User: The target is the phage head morphogenesis domain-containing protein from Candidatus Jettenia sp. AMX1: MADKEHKKYIQKLYKFFMENKDDRPYWQWIAIVDPSTCTQCKVLDGKVFYYNDPIWQKHLPPIHKGCRCRFRAYDHEDIKEKRLCVSKGEHYV

The starting design is a 65-residue minibinder: PIYLSDKELIDYLEDYDDEMMKIDLEEQIEILKEMIEIIEKQGSTNKFIKQMYEFLKELLEMLSQ

Folding the sequences together gives this model.
Amino acid sequence: MADKEHKKYIQKLYKFFMENKDDRPYWQWIAIVDPSTCTQCKVLDGKVFYYNDPIWQKHLPPIHKGCRCRFRAYDHEDIKEKRLCVSKGEHYV
Amino acid sequence: PIYLSDKELIDYLEDYDDEMMKIDLEEQIEILKEMIEIIEKQGSTNKFIKQMYEFLKELLEMLSQ
């Protein structure tokens, strides 16, 4: 998927997850980790932020050329079952 | 009867999303059709899965243009 299509994909994904934020407010950053992946995407991979964390407004994927990052939406039981912690985006930007 | 629970279906479809990021446009279109087909065959009353279904159809239309 080219950068332009990836950006549109992310805009559609964001809209979809916002429609469900009351049920699935925990969004996990998901990267493809390979030799082309930037350091910031590697650091963010697997991190969970609440849906309204400023990171999703200021650093929504794609964050650079060739970015393949996206995100997943979880409910509270998912967070508990997967043993995930909710982070603050301000610590990563 | 349903083969997967709602949570299992969501997890299964998330694996397809990972695959989509690694392949070309023609393959992406085929993966989207497969994801849509999986939801249609299993059926679900889960609100999130219904919304995912609509999202996948919109994405397929976008990439097929």

Where do they meet?

Advisor: Binder helix 1 faces a charged patch including target Arg70, Arg72, Asp75 and Asp78. Helix 3 lies along target Tyr9, Lys12, Leu13 and Phe16. All structures and binding effects here are computed, not measured.

User: In the first trial, would p.Lys7Gln + p.Met21Ile mature the binder's affinity?

Advisor: No, predicted affinity erodes sharply. Binder Lys7 forms salt bridges with target Asp75 and Asp78, while Met21 rests against target Tyr9, Ile32 and Arg70. Glutamine removes a charge and isoleucine adds branching, but the variant cannot be placed reliably, and neither substitution can be blamed alone.

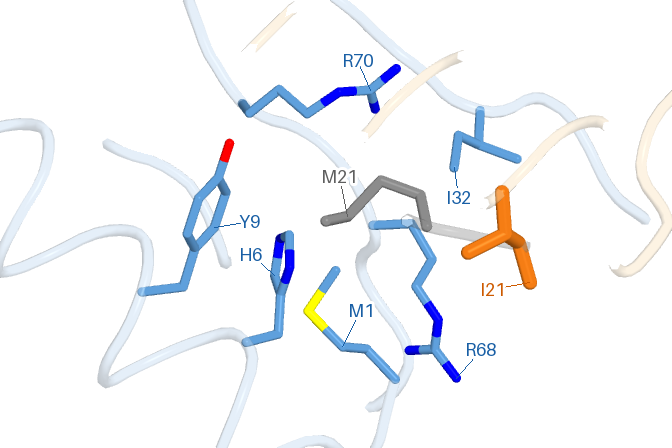
The p.Met21Ile substitution near target Tyr9, Ile32 and Arg70, with the old side chain gray, the new one orange and target residues blue. Each close-up shows one of several predicted models, with close polar atoms joined by dashes; the description keeps to bonds found in a majority of the models.

User: Does p.Asp18Thr make a weaker binder?

Advisor: Not weaker; it is predicted to be stronger, and becomes the best design so far. Binder position 18 trades salt bridges with target Arg70 and Arg72 for a hydrogen bond to Arg72. Binder Glu14 and Asp15 now pair with those arginines, so a neutral threonine may let its acidic neighbours take over.

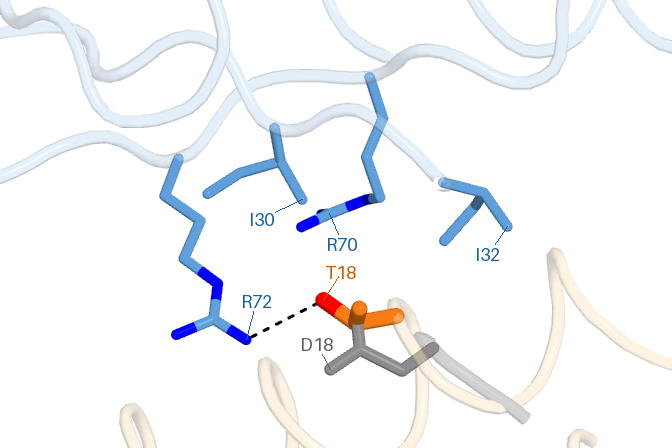
The p.Asp18Thr substitution beside target Arg70 and Arg72.

User: Predict the consequence of p.Asp11Glu for target engagement.

Advisor: Probably much weaker engagement. Binder Asp11 forms a salt bridge with target Lys82. Glutamate keeps the charge, yet no dependable complex emerges, perhaps because its extra length fits poorly.

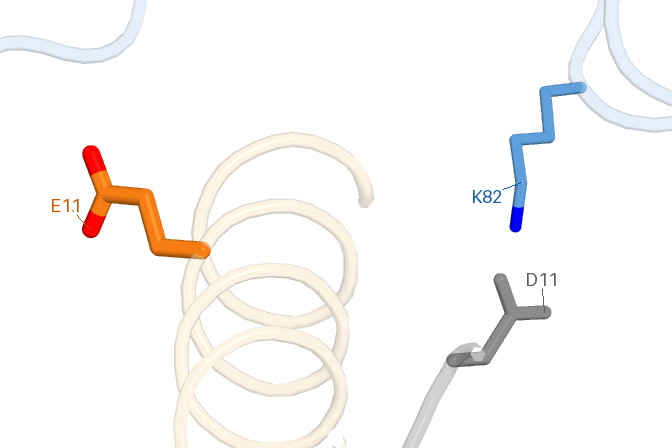
The p.Asp11Glu variant laid onto the earlier pose, near target Lys82.

User: Is p.Ile10Leu affinity-maturing?

Advisor: No, it erodes modelled affinity. Binder Ile10 sits against target Arg24, which leucine only grazes. Binder Asp11, Glu14 and Asp15 lose their existing salt bridges, though Glu14 finds target Lys82. Isoleucine's shape may help align this helix.

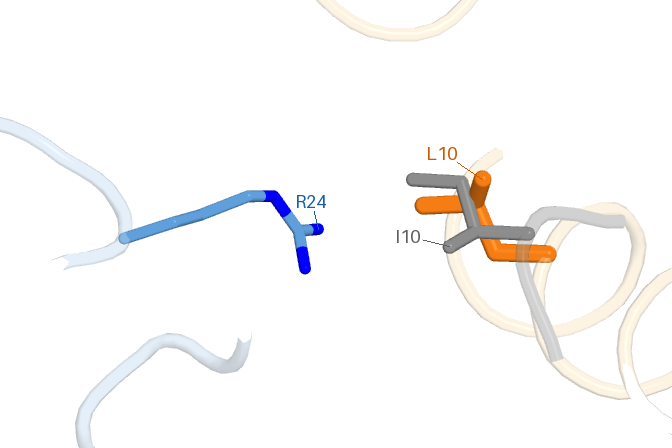
The p.Ile10Leu substitution beside target Arg24.

User: Would p.Glu14Arg weaken binding?

Advisor: Yes, the prediction is far weaker, with no trustworthy placement. Binder Glu14 pairs with target Arg70 and hydrogen-bonds to the backbone of target Arg72. Reversing its charge beside two arginines plausibly turns attraction into repulsion.

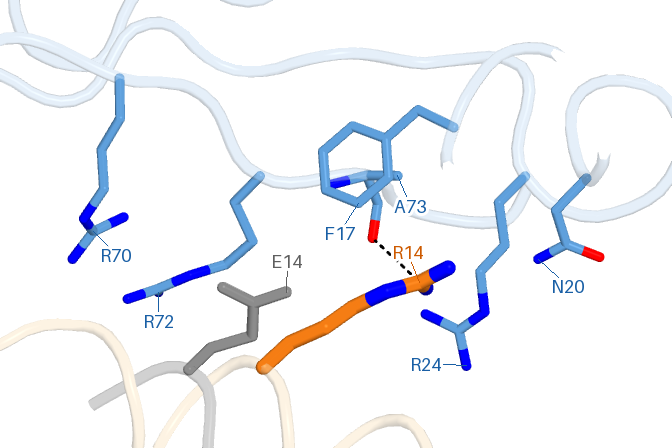
The p.Glu14Arg substitution near target Arg70 and Arg72.

User: What does p.Asp11Val + p.Leu63Val do to engagement?

Advisor: It probably weakens it greatly, and the binding arrangement is uncertain. Valine cannot make binder Asp11's salt bridge to target Lys82, and has less reach than binder Leu63, which touches target Met1 and Glu5. Either loss could matter.

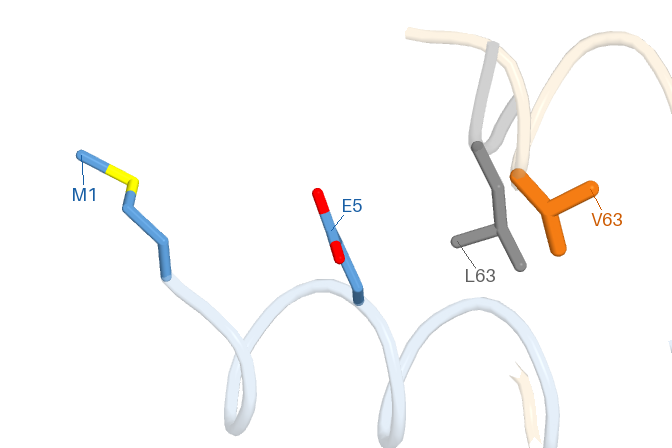
The p.Leu63Val substitution near target Met1 and Glu5.

User: Would p.Lys7Arg count as affinity maturation?

Advisor: Yes, predicted affinity matures, making this the best design so far. Like lysine, binder Arg7 pairs with target Asp75 and Asp78 and leans on Glu77. Binder Asp11 gains a salt bridge to target Arg72, and Thr18 switches its hydrogen bond to target Arg70. Arginine's broader charged group may suit the acidic cluster, though its own partners are unchanged.

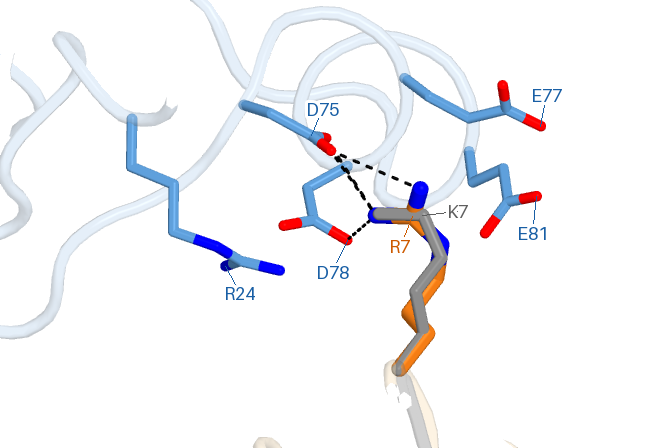
The p.Lys7Arg substitution among target Asp75, Glu77 and Asp78.

User: Is the binder weaker with p.Phe48Val?

Advisor: Yes, much weaker in the prediction. Binder Phe48 nestles among target Phe16, Phe17, Asn20, Arg24 and Ala73, whereas valine reaches only Arg24. It seems too small to fill the ring's place.

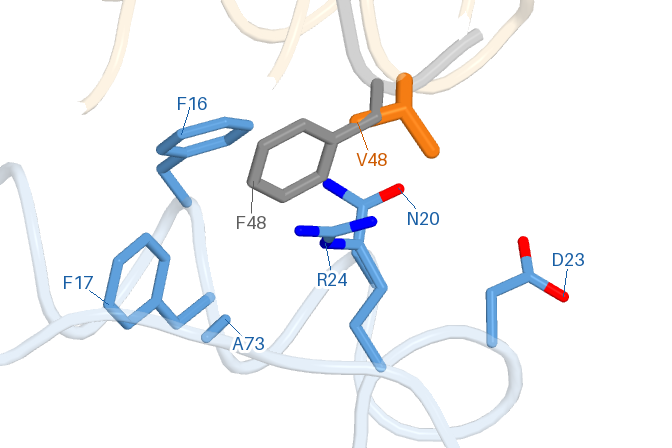
The p.Phe48Val substitution near target Phe16, Phe17, Asn20 and Arg24.

User: How does p.Phe55Trp affect engagement?

Advisor: Expect much weaker engagement. Binder Phe55 lies against target Tyr9, Lys12, Leu13 and Phe16. Tryptophan yields no reliable complex, suggesting that this spot lacks room for a larger ring system.

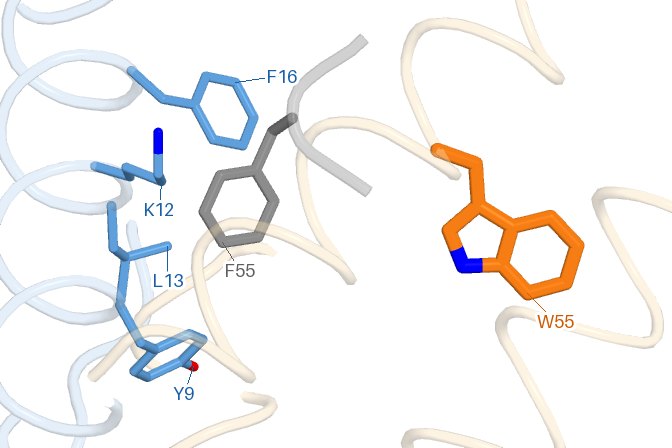
The p.Phe55Trp variant laid onto the earlier pose, near target Tyr9, Lys12, Leu13 and Phe16.

User: Does p.Met52Phe mature affinity?

Advisor: No, computed affinity erodes. Both side chains touch target Phe16, so the ring adds no partner. Binder Asp11 loses its bridge to target Arg72, and Gln51 its hydrogen bond to target Glu19. Flexible methionine may be easier to accommodate.

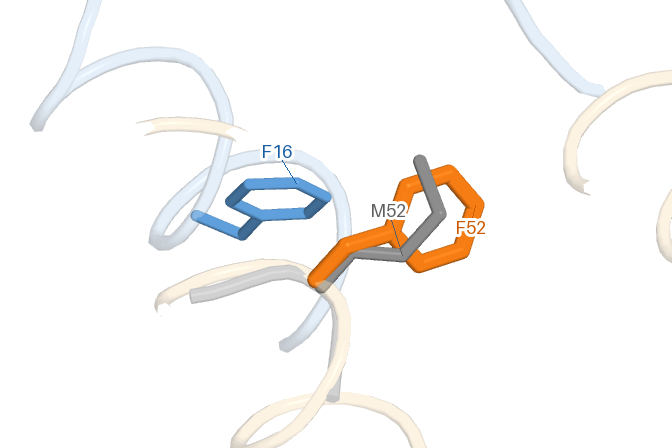
The p.Met52Phe substitution beside target Phe16.

User: Might p.Phe48Val + p.Gln51Asp give a weaker binder?

Advisor: Yes, it is predicted to be far weaker, and its position on the target is unresolved. Binder Gln51 touches target Phe16 and hydrogen-bonds to Glu19 and Asn20. Removing the Phe48 ring is already very costly alone, so this says little about aspartate.

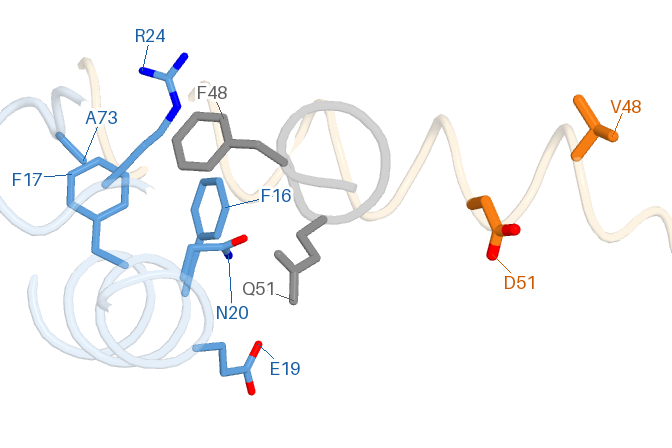
The p.Phe48Val + p.Gln51Asp variant laid onto the earlier pose, near target Phe16, Glu19 and Asn20.

User: What do you predict for p.Asn46Lys?

Advisor: Probably weaker engagement. Binder Asn46 sits in a loop without lasting target contact. Lysine brushes target Arg24, and binder Asp11's bridge to target Arg72 disappears. Like charges may contribute, but such slight contact explains little.

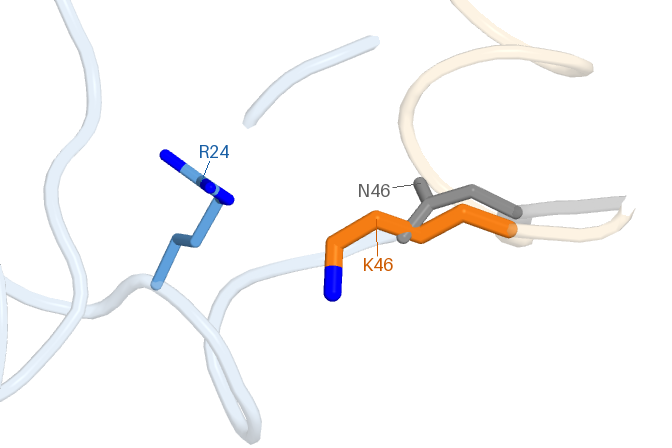
The p.Asn46Lys substitution near target Arg24.

User: Would p.Asp17Gly + p.Gln51Asp be affinity-maturing?

Advisor: Yes, modelled affinity matures, and the pair carries forward as the best design so far. Glycine gives up binder Asp17's hydrogen bond to target Tyr9 and salt bridge to Arg70. However, binder Thr18 now meets target Ile30, Met20 meets target Tyr9, and Glu14 gains a backbone hydrogen bond to target Arg70, so helix 1 may settle closer. Binder Asp51 retains target Phe16 and Asn20 but faces Glu19's like charge. The credit cannot be divided between the substitutions.

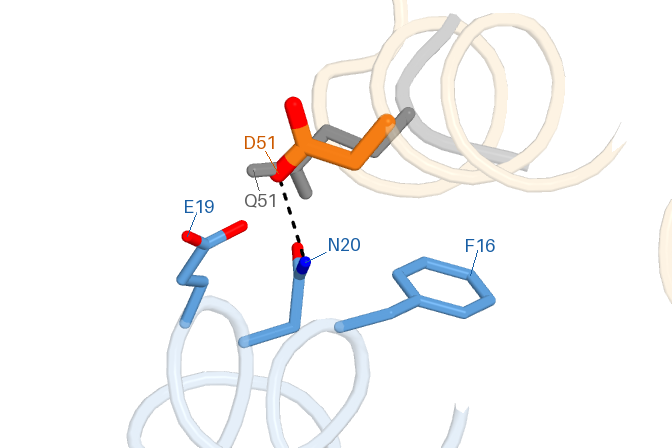
The p.Gln51Asp substitution beside target Phe16, Glu19 and Asn20.

User: Does p.Ile10Leu + p.Phe48Val weaken that design?

Advisor: Yes, predicted binding is far weaker. Binder Leu10 still meets target Arg24. Binder Val48 touches target Asn20, Asp23 and Arg24 but loses Phe16, Phe17 and Ala73. Each substitution is unfavourable alone in earlier designs, and the missing ring is plausibly the larger cost.

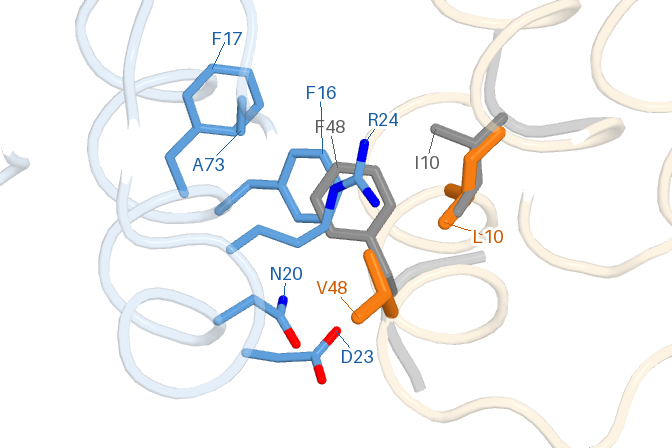
The p.Ile10Leu + p.Phe48Val substitutions near target Phe16, Phe17 and Arg24.

User: Predict the effect of p.Lys47Glu on engagement.

Advisor: Probably much weaker engagement. Binder Lys47 hydrogen-bonds to the backbone of target Glu19, whereas glutamate holds no stable contact and may be repelled by that acidic residue. The binder shifts, and its Arg7 loses both salt bridges.

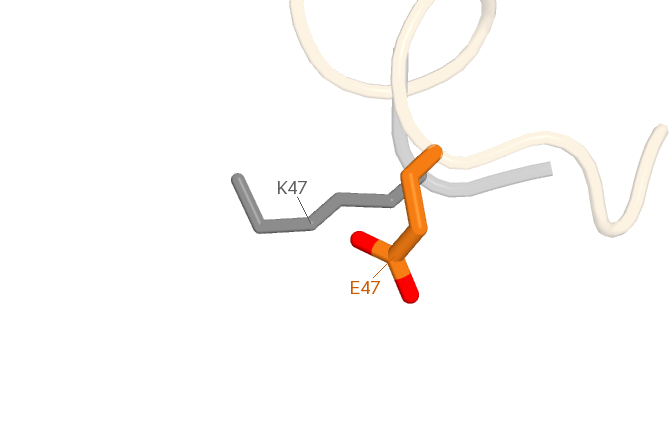
The p.Lys47Glu substitution, with the old binder laid onto the new pose and no target residue close enough to draw.

User: Is p.Asp24Asn an affinity-maturing change?

Advisor: No, predicted affinity stays about flat. This binder loop position makes no consistent target contact with either side chain, which may explain why its charge matters little. The substitution is not kept.

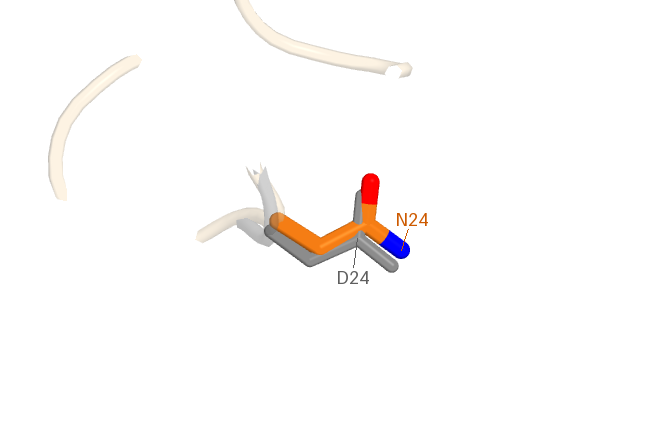
The p.Asp24Asn substitution, with no target residue close enough to draw.

User: Which design is best overall?

Advisor: The one carrying p.Lys7Arg + p.Asp17Gly + p.Asp18Thr + p.Gln51Asp. It is predicted to bind far better than the start, with a confidently modelled interface: PIYLSDRELIDYLEDYGTEMMKIDLEEQIEILKEMIEIIEKQGSTNKFIKDMYEFLKELLEMLSQ

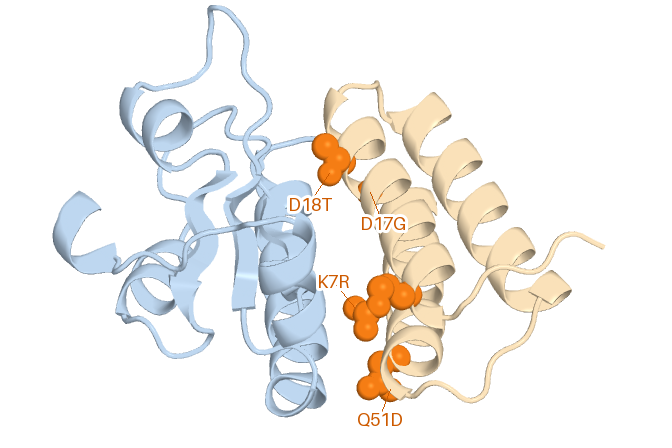
The final complex, with the target pale blue, the binder pale orange and side chains that differ from the start as orange spheres.

User: What does this target want from a binder?

Advisor: On binder helix 1, the predictions favor arginine at 7 for target Asp75 and Asp78, isoleucine at 10 against target Arg24, and acidic Asp11, Glu14 and Asp15 for target Arg70, Arg72 and Lys82. Neutral threonine is preferred to aspartate at 18, while Gly17 and Asp51 are supported only as a pair.

On binder helix 3, they favor phenylalanine at 48 and 55 and methionine at 52, all around target Phe16, with lysine at 47 near the backbone of target Glu19. They argue against reversing the charge at binder positions 14 or 47, lengthening Asp11, shrinking Phe48, putting bulkier rings at 52 or 55, and using leucine at 10 or lysine at 46.